# A nanobody against a bacterial RidA family protein

Our target is a bacterial RidA family protein: MGDTIYVAGTVGFEYDTKTISDDPAEQTRQTFRNIESALAEIGSSFSDVVRMITYYTDQNDWDAIGEVLREQLKDVRPVNAGARVGLFDPRKVEISAIAVRKSI

Our starting binder is this nanobody: QVQLVESGGGLVQAGGSLRLSCAASGSISSFKRLGWYRQAPGKQRELVAVIFVGGITIYADSVEGRSTISSDNAKNTVYLQLSSLKPEDTAVYYCNAVEVLGPGGLRAIDYWGQGTQVTVSS

The predicted pose of the binder on its target:
């Protein structure tokens, strides 16, 4: 078993431009890019992710968020859950993840 | 060249808390990531916590739920708050910073501090 790491709640903020999309689907895509980039920096990838929790604020956004989740996770099958929560504007989605890195 | 200086280590009883500080000689806002690693005697250096530009944080399982990494750009300092300390947390704790340079960010430079000893007694 490799080491287990926790990716704390991550939002779809684009740090190079300091912007965040109004579109919940795009926020979700950017969140995945942010998590993937962070995982890559520590020698991991989305293929190592075993559990995710997706936090969202508006039930009307869930279909759009869910479509992105299905697309992004089609080849990786983590245990995944959604929870409706309060987030500070303009955040519509936040994802946390647990990954298990393979040993060298 | 950036220098990193750790402080805040020491002897603490199990169940106690410490805050480690890492002061950088230059602006930390330009680093891609900042982090804390630790090395116990006879073991390899292991990740403890990392904070990325943009605020993403990653924690090792061994400290998840009892540690917080944060940064203060105005003070050019990164912090690691540790609580519920256990004897197995005894190690030298190293601050790490990664700067990305060059076109497209293809060059990376790792900076390491000298380390600060944390000893947790039972």

The target offers a strand running from Thr4 to Val7, a loop carrying Ala8, Thr10 and Tyr15, and a helix face from Asn34 to Ile42. The binder's CDR2 and neighboring framework pair with the strand, CDR2 also lies against the helix, and CDR1 reaches the helix's Glu41. Nanobody numbering here is simply sequential.

Every structure and binding outcome we discuss comes from computation, not experiment. All mutations are in the binder, and each variant is built on and compared with the incumbent, the best design so far.

## CDR1 and the CDR2 loop

We begin with K32R/F52V. Lys32 forms a salt bridge with target Glu41, while Phe52 rests against Ala38 and Glu41. Basically, the pair pushes predicted binding upward and becomes the incumbent. Both new residues keep the old partners, so the contacts alone don't explain the gain.

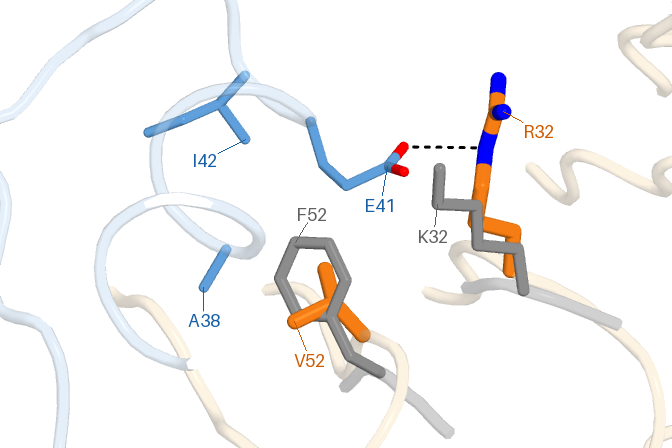
K32R/F52V beside target Ala38, Glu41 and Ile42, with old side chains gray, new ones orange and target residues blue. Here and below, any dashes link polar atoms that lie close in one sampled model; the text follows the consensus of the predictions, so the two can differ.

Next comes V53Y/Y59P. Val53 touches target Tyr15, and Tyr59 makes a backbone hydrogen bond with target Tyr6. The predicted change in binding is a large decrease. No reliable pose emerges. Proline lacks a backbone NH and could disrupt the strand pairing, though Tyr53 may share the blame.

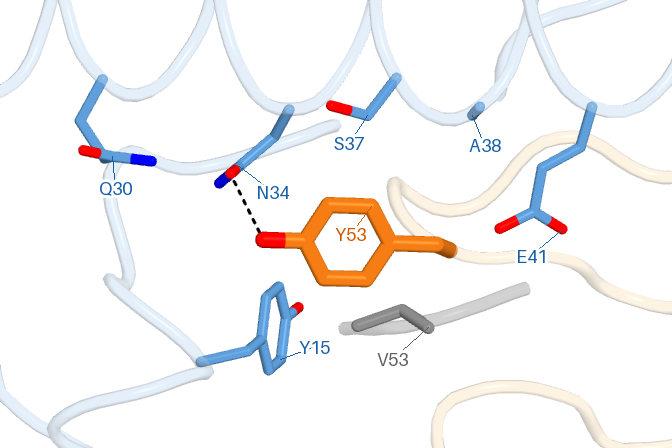
V53Y with target Tyr15, Asn34, Ala38 and Glu41.

In R33N/G54S, we replace Arg33, now hydrogen-bonded to the backbone of target Glu41, and Gly54, which grazes Tyr15. The binder's modelled hold loosens sharply, and its placement becomes uncertain. Asparagine may be too short to reach that backbone, but we cannot separate its effect from serine's.

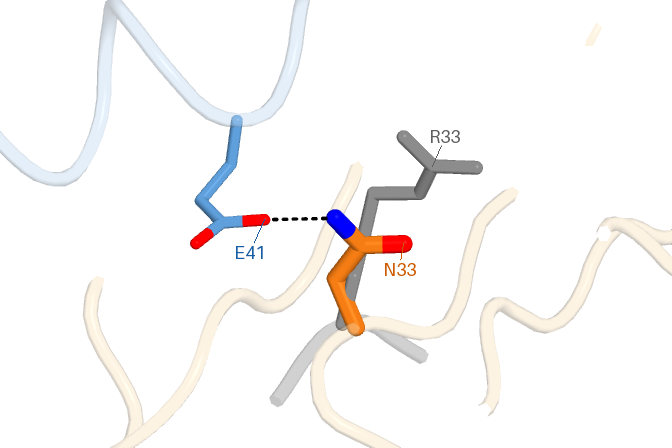
R33N near target Glu41.

Now take V53R alone, at the valine resting on target Tyr15. This variant is predicted to bind better, and we carry it forward. Arg53 keeps the tyrosine contact and adds a salt bridge with target Asp16, a plausible source of the gain.

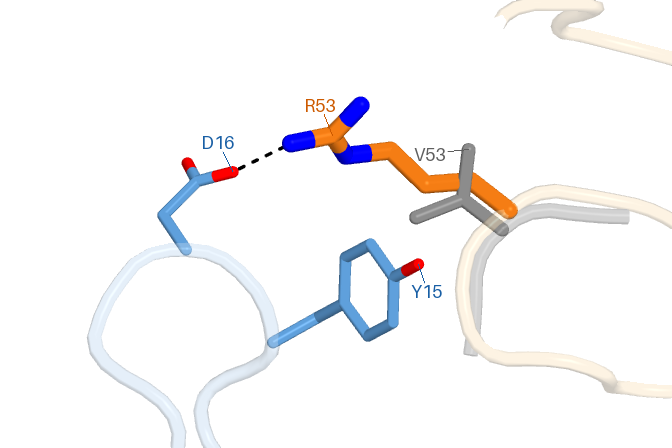
V53R with target Tyr15 and Asp16.

Next door, G54P replaces the glycine that just brushes target Tyr15. It pushes predicted binding downward. Proline does settle against the tyrosine, so perhaps its rigid backbone costs more than that contact returns in this version of the loop.

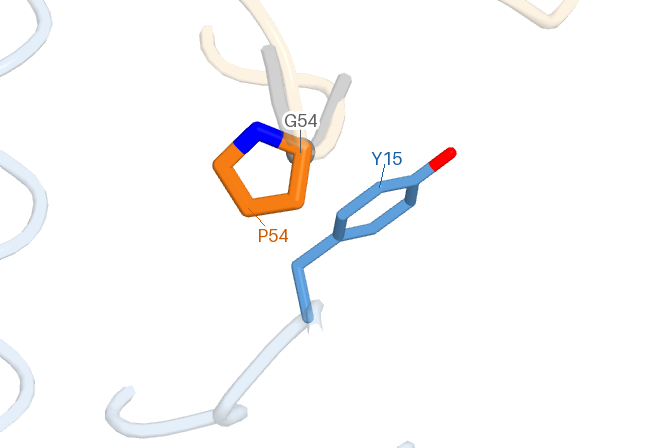
G54P beside target Tyr15.

R33K changes the arginine bonded to the backbone of target Glu41. The computed change in binding is essentially nil, so the incumbent stays. Lysine makes the same hydrogen bond, suggesting that either long, positive side chain can serve.

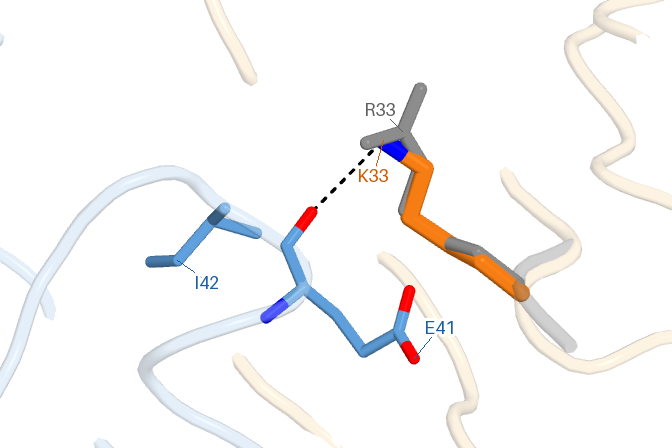
R33K near target Glu41 and Ile42.

## Between the strand and the helix

Consider R53I/I58F. Arg53 engages target Tyr15 and Asp16, while Ile58 sits among Ile5, Val7, Ala38 and Ile42. The predicted hold on the target loosens greatly, and the model cannot place the binder with confidence. Isoleucine cannot make the salt bridge, and a stiff phenyl ring may crowd the hydrophobic pocket around position 58.

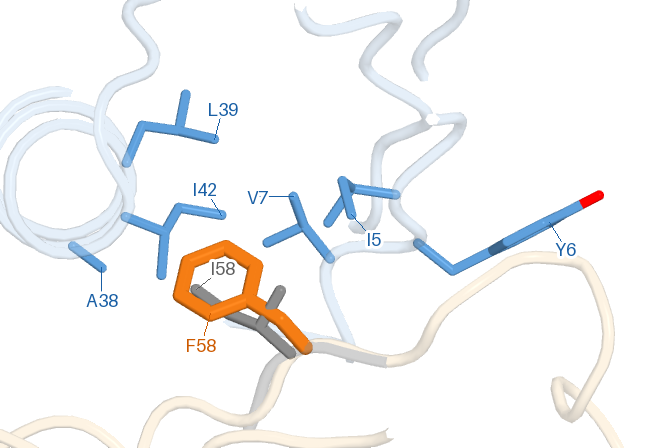
I58F among target Ile5, Val7, Ala38 and Ile42.

G54F/I58M changes that same pocket isoleucine, along with the glycine skimming target Tyr15. The variant is expected to bind about the same, and we keep the incumbent. Phe54 meets Tyr15, while Met58 retains the pocket contacts and adds Leu39. Flexible methionine seems to fit, although the mutations could be offsetting each other.

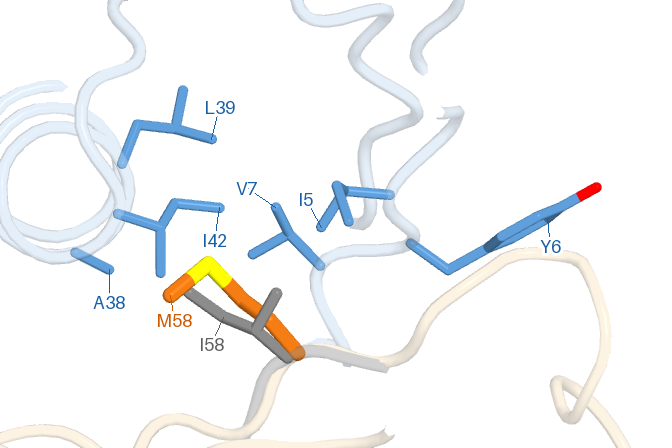
I58M among target Ile5, Val7, Ala38, Leu39 and Ile42.

Then we have I56V/V98R. Ile56 lies against target Thr10, Asn34 and Ala38, while Val98, in CDR3, has no lasting target contact. Together they push predicted binding upward, giving us a new incumbent. Val56 keeps Asn34 and Ala38, and Arg98 just reaches Glu41. A better fit or extra positive charge near the glutamate could be responsible.

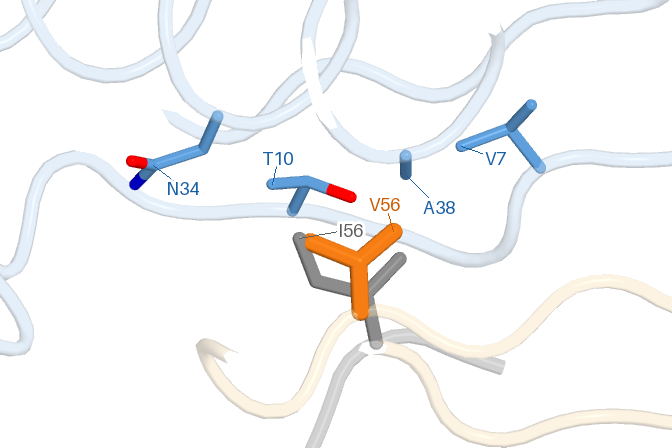
I56V with target Val7, Thr10, Asn34 and Ala38.

## Around Tyr15 and Glu41

G54L returns us to the glycine at the edge of target Tyr15. The predicted change in binding is a decrease. Leu54 contacts Tyr15 and Asn34, but binder Val56 loses Asn34, so the leucine may be gaining contact at its neighbor's expense.

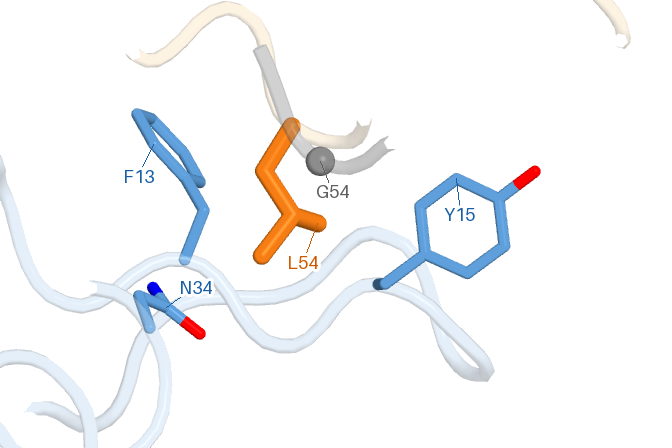
G54L with target Phe13, Tyr15 and Asn34.

G54E/Y59K alters that glycine and the tyrosine paired with the backbone of target Tyr6. The modelled hold loosens. Yet Lys59 preserves the pairing, and Glu54 touches Asn34 and hydrogen-bonds to Ser37. Elsewhere on the binder, Arg32 also bonds to Ser37, Val56 meets Thr10, and Arg98 forms a salt bridge with Glu41. These contacts leave the decline unexplained.

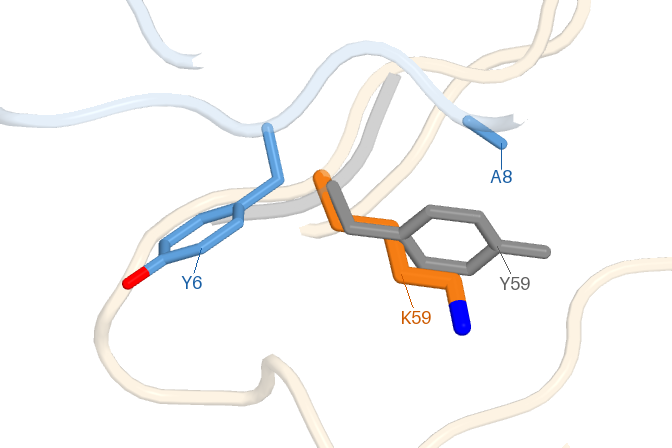
Y59K beside target Tyr6 and Ala8.

R32K restores the starting residue where arginine touches and salt-bridges target Glu41. This variant is predicted to bind much like the incumbent, which stays. Lys32 still touches Glu41 but loses the bridge, so that particular bond appears dispensable here, perhaps because the positive charge remains nearby.

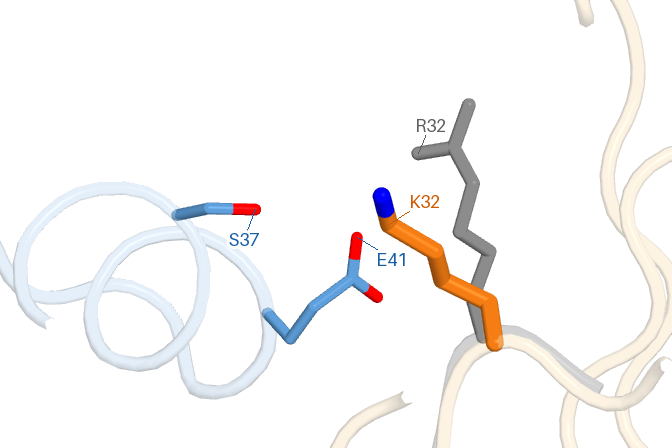
R32K near target Ser37 and Glu41.

R32I/G54R changes the same Glu41-facing arginine and the glycine by target Tyr15. It pushes predicted binding steeply downward, leaving no trustworthy pose. Removing a positive charge beside Glu41 is one possible cause, and fitting a long, charged residue into the CDR2 turn is another.

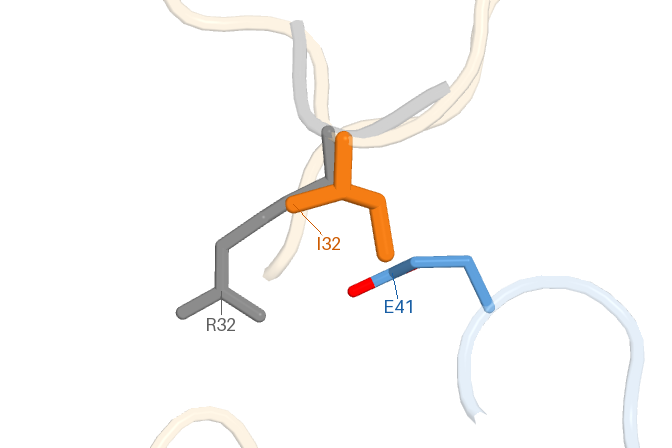
R32I near target Glu41, with the variant laid onto the earlier design's pose.

Now consider G54P/T57K. Gly54 lightly touches target Tyr15, and Thr57 pairs through its backbone with Ala8. The computed change in binding is an increase, and this becomes the incumbent. Pro54 contacts Tyr15 and Asn34, and Lys57 keeps the pairing. Binder Arg98 gains a salt bridge with Glu41, while Arg53 loses its bridge with Asp16. Proline alone fared worse earlier, so context probably matters, but I56V/V98R has also arrived since then, and we cannot credit Lys57 alone.

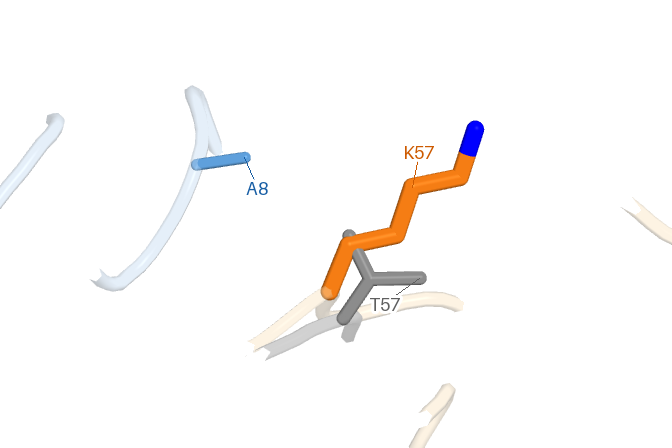
T57K beside target Ala8.

## CDR2 against the helix face

V50L/V56L enlarges two valines: Val50 grazes target Ile42, and Val56 now contacts Thr10, Asn34 and Ala38. The predicted hold loosens markedly. Leu50 still only grazes Ile42, while Leu56 adds Val7 and Ile35. Leucine may wedge too deeply between strand and helix, though position 50 could contribute.

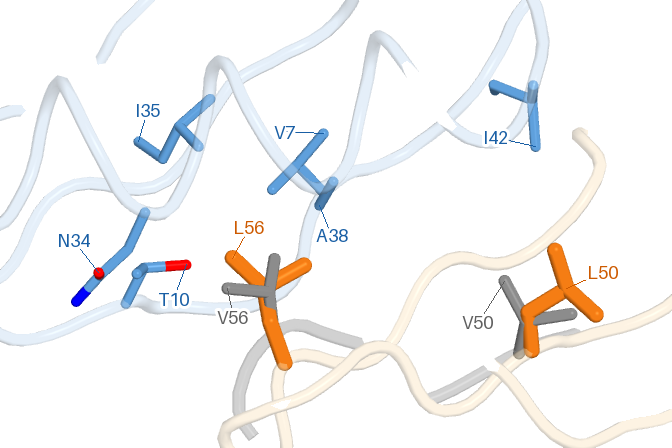
V50L/V56L with target Val7, Thr10, Asn34, Ile35, Ala38 and Ile42.

V56A/R98E shrinks that same Val56 and reverses the charge of Arg98, a salt-bridge partner of target Glu41. The variant is expected to bind far worse. Ala56 makes only faint contact with the valine's partners, and Glu98 puts negative charge beside Glu41. Both probably hurt, despite a new contact between binder Leu47 and target Ile42.

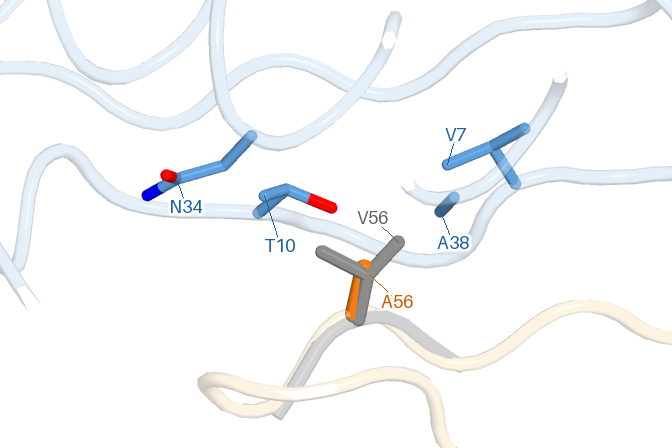
V56A with target Val7, Thr10, Asn34 and Ala38.

G55P replaces a glycine with no consistent target contact. It pushes predicted binding downward. Pro55 brushes target Tyr15 and binder Leu47 meets Ile42, but Arg98 loses its bridge with Glu41. A second consecutive proline may strain the turn and shift the binder.

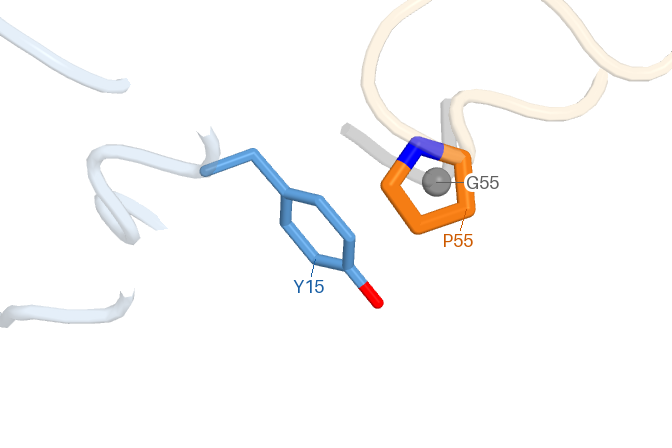
G55P near target Tyr15.

## What this target wants

The best design overall carries K32R/F52V/V53R/G54P/I56V/T57K/V98R. It has a confidently modelled interface and is predicted to bind far better than our starting point.

Here is its sequence: QVQLVESGGGLVQAGGSLRLSCAASGSISSFRRLGWYRQAPGKQRELVAVIVRPGVKIYADSVEGRSTISSDNAKNTVYLQLSSLKPEDTAVYYCNAREVLGPGGLRAIDYWGQGTQVTVSS

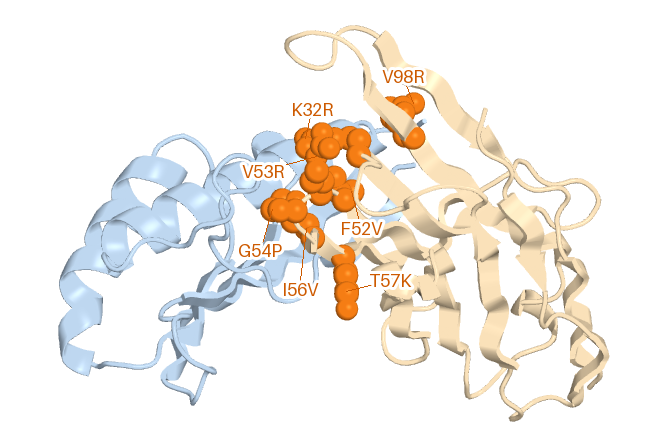
The final complex, with the target pale blue, the binder pale orange and side chains that differ from the start as orange spheres.

The predictions favor intact backbone pairing along the target's strand edge: binder positions 57, 59 and 61 with target Ala8, Tyr6 and Thr4. Binder Asp61 and Glu64 also lie against Tyr6.

Against the helix, they favor modest hydrophobic side chains, with valine at binder positions 52 and 56 and isoleucine, or possibly methionine, at 58. Around target Glu41, they favor long, positive residues: arginine or lysine at 32 and 33, and arginine at 98. Beside target Tyr15, they favor arginine at 53 and glycine at 55, with proline at 54 only in the right company.

They count against proline at 55 and, with less certainty because the mutations came in pairs, against proline at 59, phenylalanine at 58, leucine or alanine at 56, and any loss of positive charge near Glu41. Above all, added contacts alone do not promise better predicted binding: shape, charge and backbone geometry seem to have to agree.